Q: What is the target, and where does the binder sit?

A: It is a plasmid stabilization protein from the Parcubacteria group, or possibly one domain of it. A nanobody is modelled against its N-terminal strand and the neighboring helical surface.

Q: Here is the target sequence: MYTILQTSSARRQYKKLPRDVAENVAKLFTGEFAEDPFSSTLDIVKLKVPISGYRIRAGDYRILYTVEKKQITVYSIKHRKDAYRR

And here is the starting nanobody: QVQLVESGGGLAQAGGSLRLSCAASGRTDDINVMAWFRQPPGKEREFVAAGIVGTSVTYYADSVKGRFTISRDNAKNTVYLQMNSLKPEDTAVYYCAASLRFSVYDSEKYDYWGQGTQVTVSS

Co-folded model of the target and the binder:
């Protein structure tokens, strides 16, 4: 399984999630996503930047992460209306 | 920087109940998982139950499903393990653990551990 890390900003965003969203994200981070962050059963898009960057959709939220070896670093968790803002 | 203190262990009869408590103090804002592990006499430490902080998401070992319930009092920063229908094979030292990661079952991914509390179930 991959180790999931969060940047400081992603941690703050995670803690502000609505309860139902936080539960879905927690299940994702403790289950299928941690087993395979490239799984075809997940709604994943490879990003142009950063080069090792990916996006997974969780309902109306976007989770942005990078993968290095066996480490996933989540750097953004935002509602889709805010996902392309800083 | 995080301290975990277990309490509530002791002697119970088979079929009885105990409630364990784990009080967390220090820099607890970064904790993602709170869990209970146990070490039976002469055996390796094994997973019992875990809860994901800030959610109602919980996980249980198959051997305790339906008998044990993990819960949390957010105001007191305390995690509980309600143990019902106790069996002699539940006899163990019970440890509270906290992870800064989202790992559930792997004891090596837990960053903080309590000192343990003894639970003894007699037939």
């Amino acid at each position: 399984m991959y180790t999931i890390l969060q940047t400081s900003s992603a941690r703050r965003q995670y803690k502000k999630l609505p309860r139902d969203v936080a539960e879905n994200v927690a299940k994702l981070f403790t289950g299928e996503f941690a087993e395979d962050p490239f799984s075809s059963t997940l709604d994943i898009v490879k990003l142009k930047v950063p080069i090792s960057g990916y996006r997974i959709r969780a309902g109306d939220y976007r989770i942005l992460y990078t993968v290095e070896k066996k480490q996933i670093t989540v750097y953004s968790i935002k509602h889709r209306k805010d996902a392309y803002r800083r | 920087q995080v301290q975990l203190v277990e309490s509530g262990g002791g002697l119970a009869q088979a079929g009885g109940s105990l409630r364990l408590s784990c009080a967390a103090s220090g820099r607890t804002d970064d904790i993602n998982v709170m869990a209970w592990f146990r070490q039976p006499p002469g055996k390796e430490r094994e997973f019992v139950a875990a809860g994901i902080v800030g959610t109602s998401v919980t996980y249980y070992a198959d051997s305790v499903k339906g008998r044990f319930t993990i819960s949390r009092d957010n105001a007191k920063n305390t995690v509980y393990l309600q143990m019902n229908s106790l069996k002699p094979e539940d006899t163990a030292v019970y440890y509270c653990a906290a992870s800064l990661r989202f790992s559930v079952y792997d004891s090596e991914k837990y960053d903080y551990w309590g000192q343990g509390t003894q639970v003894t179930v007699s037939s």

How do they meet?

A: Every structure and outcome here is a prediction, with no binding measurement behind it. Numbering runs sequentially along each chain, without an antibody scheme. The binder's CDR1 hydrogen-bonds to target R11 and K15, and CDR2 lies along the target's helix from A22 to T30. In CDR3, F102 rests against target Q6, Y14, F29 and T30.

Q: What happens with T55->S and S56->T in CDR2, plus S99->G in CDR3?

A: The calculation strongly disfavors this mutant. Originally, T55 touches target A22 and E23, S56 hydrogen-bonds to that glutamate, and S99 has no stable contact. The mutant cannot be placed reliably, and no single edit can be blamed.

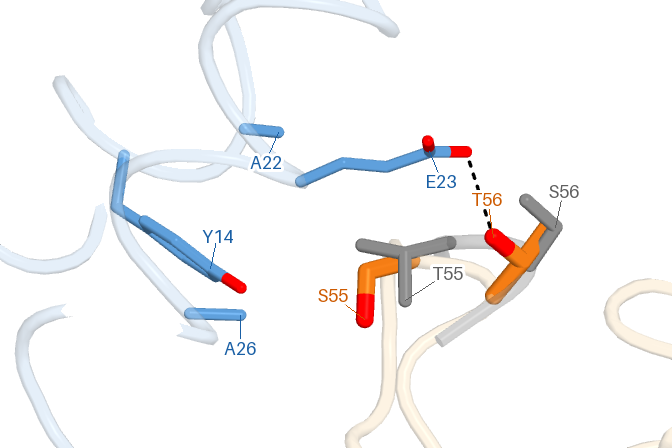
T55->S and S56->T near target A22 and E23, with old side chains gray, new ones orange and target residues blue. Only one of the repeated predictions is pictured each time, with dashes for its possible hydrogen bonds; the discussion ignores those that don't recur across predictions.

Q: What about D30->S, I52->M and F102->L, one in each CDR?

A: Together they are predicted to be very harmful. D30 only grazes target R11, but I52 leans on target A26 and F102 has broad contacts. No dependable pose remains, perhaps because the aromatic ring is gone, though the edits are not separated.

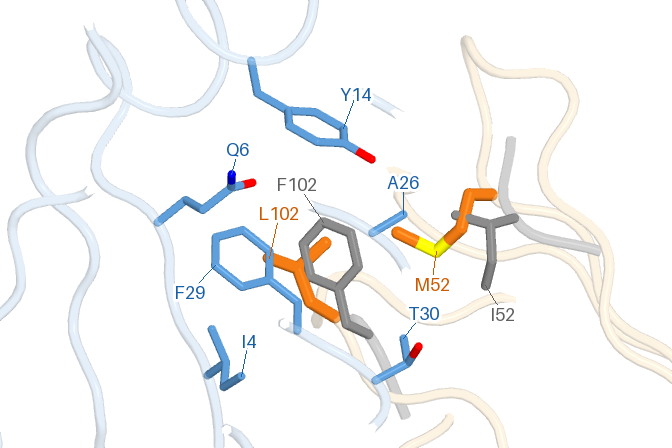
F102->L and I52->M beside target Y14, A26, F29 and T30.

Q: And D30->E and N32->Y in CDR1, with V57->I in CDR2?

A: The set is predicted to be harmless but no improvement, so the start remains the incumbent, the best design so far. Y32 keeps the hydrogen bond to target R11 and reaches target Q6 and Y14, while I57 adds target A26. Losses may offset this: binder D29 releases target R11, and I52 leaves target A26.

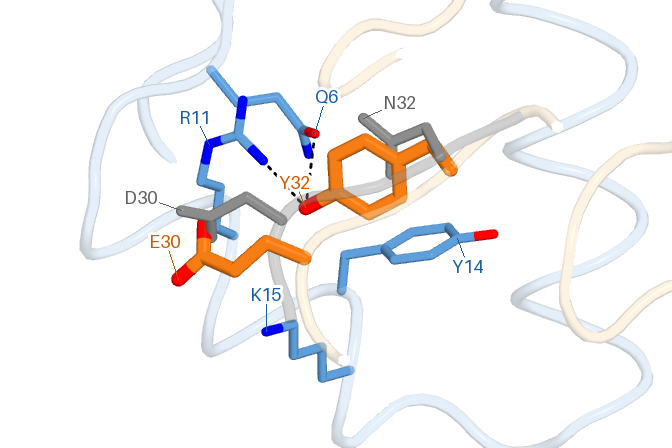
N32->Y and D30->E with target Q6, R11, Y14 and K15.

Q: How does Y59->V in CDR2 fare?

A: It is disfavored. The tyrosine both touches and hydrogen-bonds to target T30, whereas the mutant has no trustworthy pose. Valine may be too short to hold that contact.

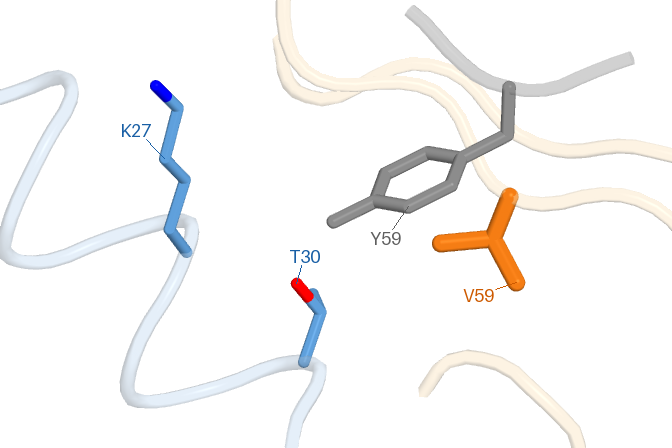
Y59->V near target K27 and T30.

Q: What of I52->V, S56->T and S99->A together?

A: The calculation favors them, and this mutant becomes the incumbent. V52 still meets target A26, which binder V57 now touches too. T56 keeps the hydrogen bonds to target E23 and adds packing, plausibly through its extra methyl group. A99 stays without steady contact. The credit belongs to the set.

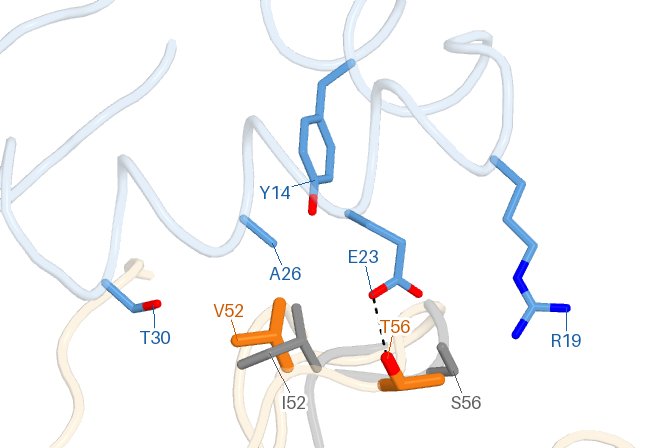
I52->V and S56->T with target E23 and A26.

Q: Suppose the edit is V52->D?

A: That is predicted to be very harmful. Valine's contact with target A26 gives way to an uncertain pose, probably because burying a charge against an alanine methyl group is costly.

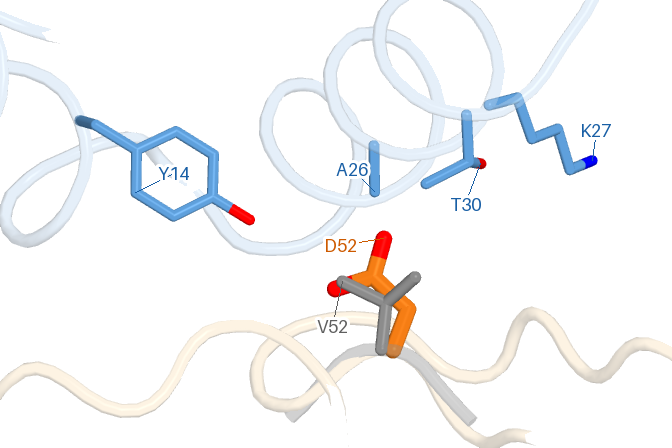
V52->D laid onto the earlier design's pose, near target Y14 and A26.

Q: What does K109->P in CDR3 do?

A: It is predicted to be helpful and is carried forward. Lysine hardly reaches target T3, but proline settles against it, and binder F102 gains a backbone-to-backbone hydrogen bond with target I4. Proline's rigidity may hold the loop in a shape that suits the strand.

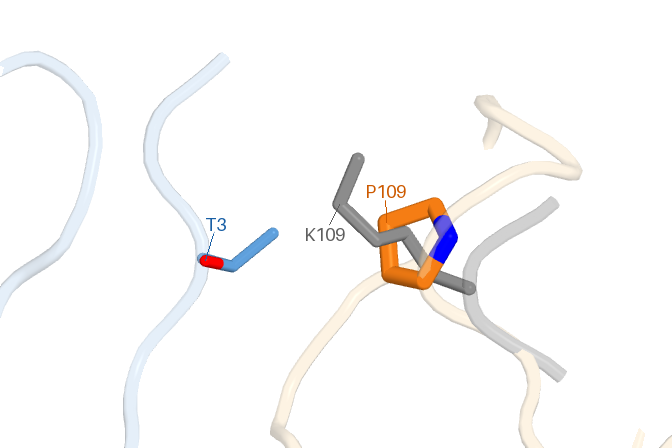
K109->P beside target T3.

Q: And V33->T in CDR1, combined with T55->S and V57->I?

A: The combination is strongly disfavored. In the incumbent, T55 touches target E23 and A26, V57 touches target K27, and V33 has no lasting contact. The mutant lacks a reliable placement, leaving the cause unresolved.

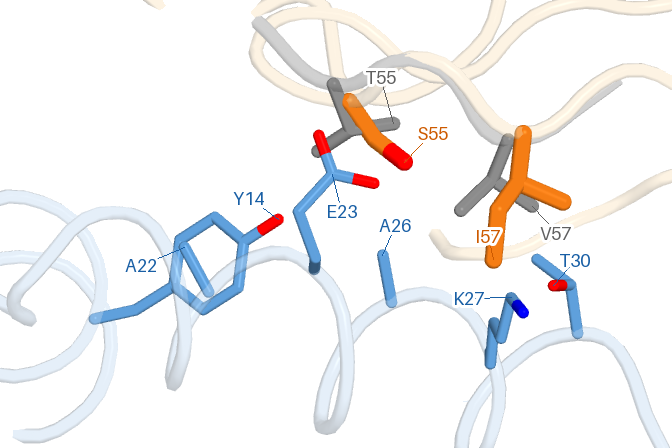
V57->I and T55->S laid onto the earlier design's pose, near target E23, A26 and K27.

Q: How about V52->Q?

A: The calculation heavily disfavors it. No convincing pose survives the loss of valine against target A26. Glutamine is neutral, so length or polarity seems enough to cause trouble here.

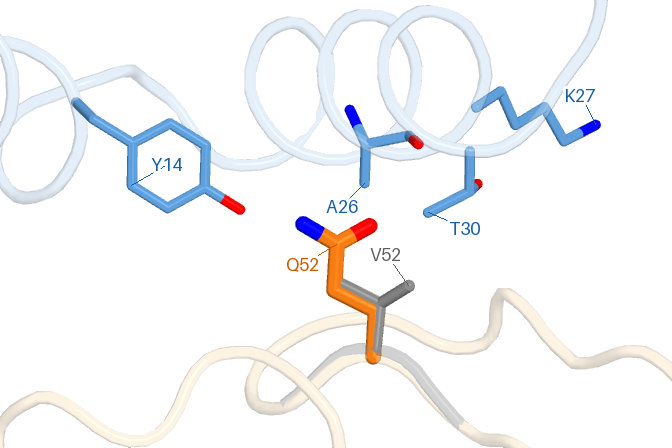
V52->Q laid onto the earlier design's pose, near target A26 and T30.

Q: What comes of P109->D?

A: It is predicted to be harmful. Aspartate loses steady contact with target T3, binder F102 loses its bond to target I4, and binder R101 and D29 let go of target L5 and K15, respectively. This fits the idea that proline organizes the loop.

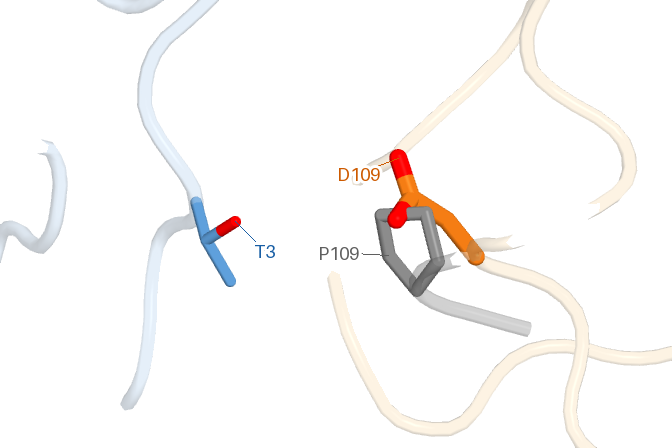
P109->D next to target T3.

Q: And Y59->I?

A: This edit is favored and joins the incumbent. Isoleucine stays against target T30 without tyrosine's hydrogen bonds, while binder F102 stops touching that threonine. The contacts do not explain the gain. Isoleucine may offer nonpolar reach that valine lacks, though the valine mutant has a different background.

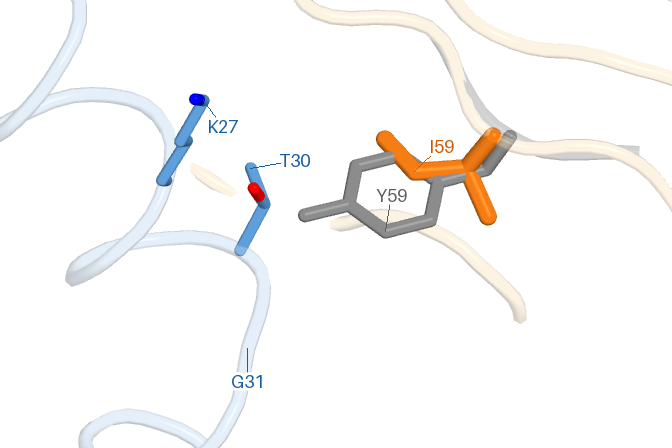
Y59->I with target K27, T30 and G31.

Q: What does the reversal V52->I do?

A: It is disfavored by the calculation. Isoleucine keeps target A26 and also reaches target T30, so added contact is no guarantee of improvement. Its extra carbon may crowd the helix.

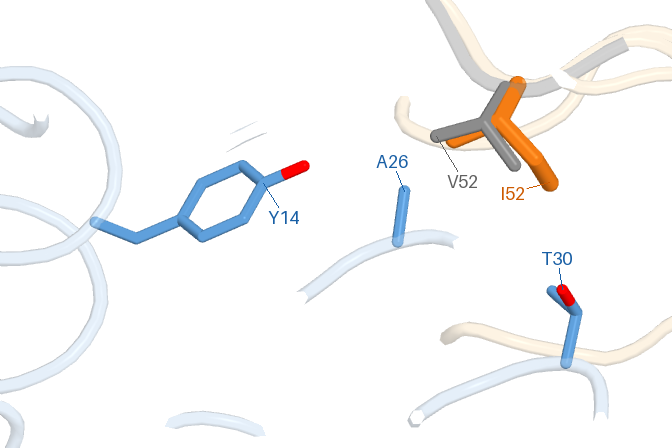
V52->I near target Y14, A26 and T30.

Q: What about Y105->W in CDR3?

A: The prediction is that it is harmful. Either ring lies against target M1, so the contacts give no clear reason.

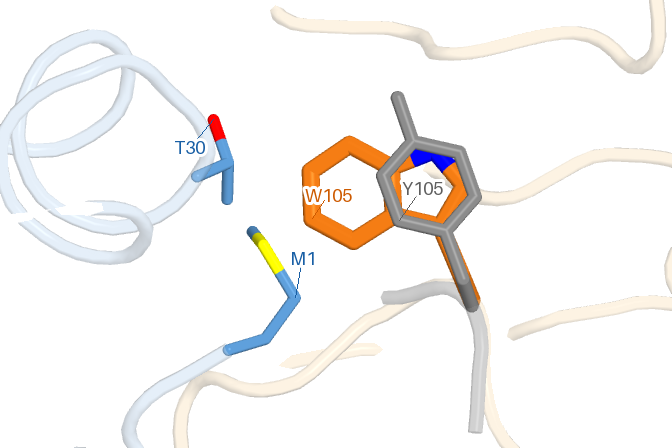
Y105->W with target M1 and T30.

Q: How does V57->L turn out?

A: It is strongly disfavored. Leucine still touches target A26 and K27, but binder T55 loses target A26 and binder I59 loses target T30. The longer, differently branched side chain may push its neighbors off the helix.

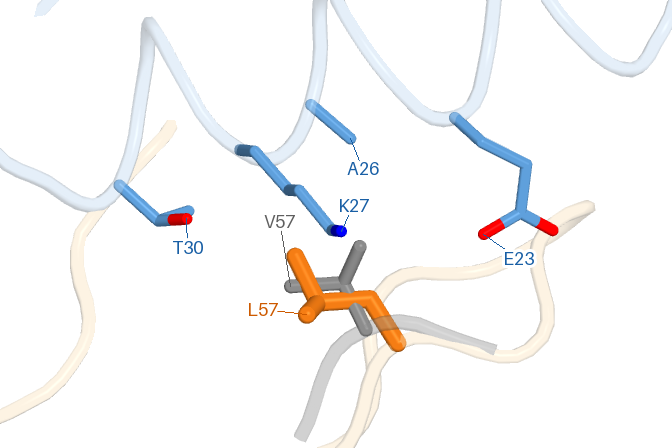
V57->L beside target A26, K27 and T30.

Q: And P109->S?

A: Serine is predicted to be very harmful. It hydrogen-bonds to target T3, which binder R101 now touches too, but binder D29 and N32 lose their hydrogen bonds to target R11. A looser CDR3 may shift the nanobody enough to disturb CDR1.

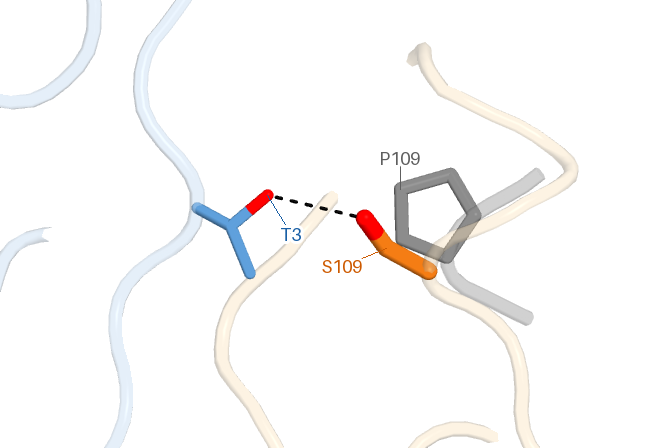
P109->S beside target T3.

Q: What happens with D30->I, Y105->G and P109->G?

A: The calculation disfavors them by a wide margin. D30's salt bridge to target R11 gives way to a backbone hydrogen bond, and the glycines lose hold of target M1 and T3. Lost charge pairing, lost packing and added flexibility could all contribute.

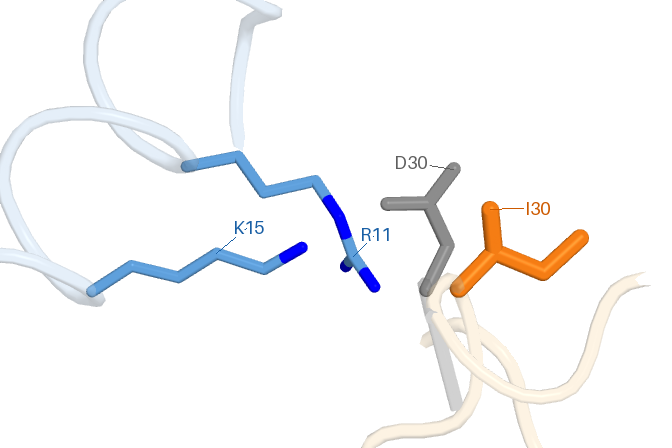
D30->I near target R11 and K15.

Q: What about V52->F?

A: It is strongly disfavored. Where valine fits against target A26, phenylalanine yields no credible pose. The ring is probably too bulky, despite being nonpolar.

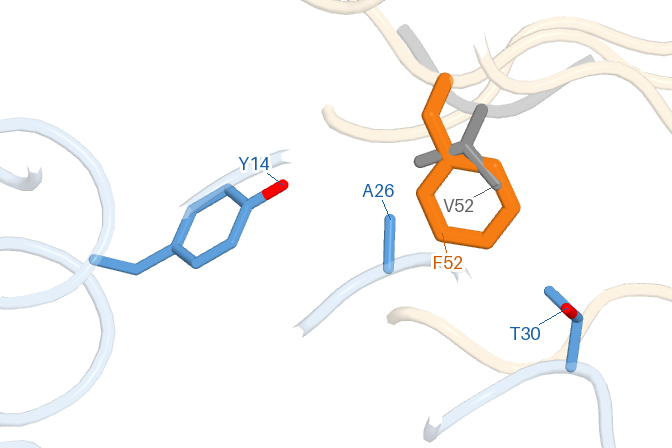
V52->F with target Y14, A26 and T30.

Q: How does T56->K fare?

A: It is predicted to be harmful. Although opposite in charge, lysine only brushes target E23, giving up threonine's hydrogen bonds and packing, and binder T55 leaves target A26. A short hydroxyl side chain seems to suit this geometry better.

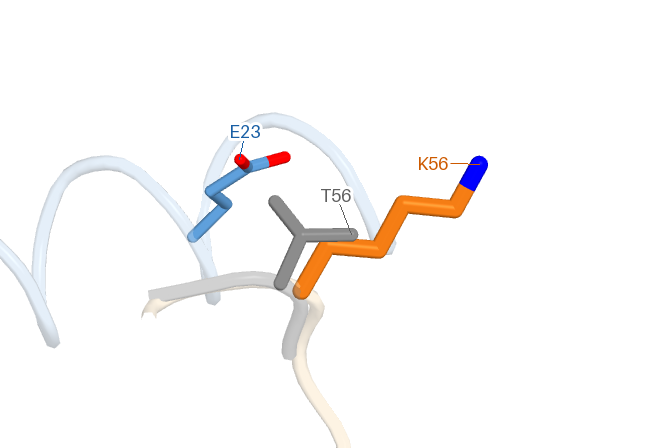
T56->K beside target E23.

Q: And F102->T?

A: The calculation strongly disfavors it. F102 nestles against target I4, Y14 and F29, and with threonine the binder cannot be placed with confidence. A small polar side chain probably cannot cover this hydrophobic patch.

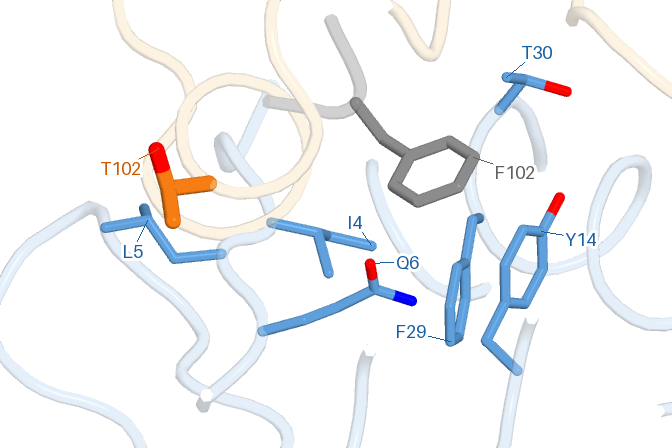
F102->T laid onto the earlier design's pose, near target I4, Y14 and F29.

Q: Which design is best overall?

A: The incumbent carrying I52->V, S56->T, Y59->I, S99->A and K109->P is strongly favored over the start, and its interface is predicted with confidence. Its sequence is: QVQLVESGGGLAQAGGSLRLSCAASGRTDDINVMAWFRQPPGKEREFVAAGVVGTTVTIYADSVKGRFTISRDNAKNTVYLQMNSLKPEDTAVYYCAAALRFSVYDSEPYDYWGQGTQVTVSS

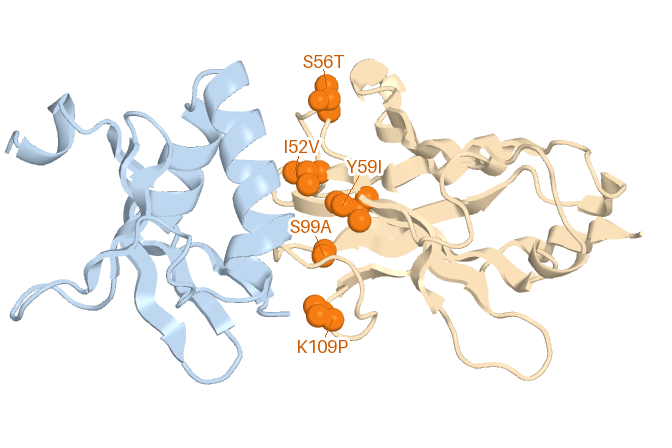
The whole final complex, with the target pale blue, the binder pale orange and side chains that differ from the start as orange spheres.

Q: So what does this target want from a binder?

A: Along the target's helix, the predictions favor closely sized, beta-branched side chains in CDR2: valines at binder 52 and 57 against target A26, isoleucine at 59 against target T30, and threonine at 56 hydrogen-bonding to target E23. In CDR3, they favor phenylalanine at 102 over the hydrophobic patch, tyrosine at 105 by target M1, and proline at 109 by target T3. The favored design also keeps CDR1's polar links to target R11 and K15, including binder D30's salt bridge, though no lone edit tests them.

The predictions argue against charge, polarity or extra bulk at binder 52, lysine at 56, leucine at 57, valine at 59, a small polar residue at 102, tryptophan at 105, and giving up the proline at 109. On this surface, fit appears to count for more than an extra contact or hydrogen bond.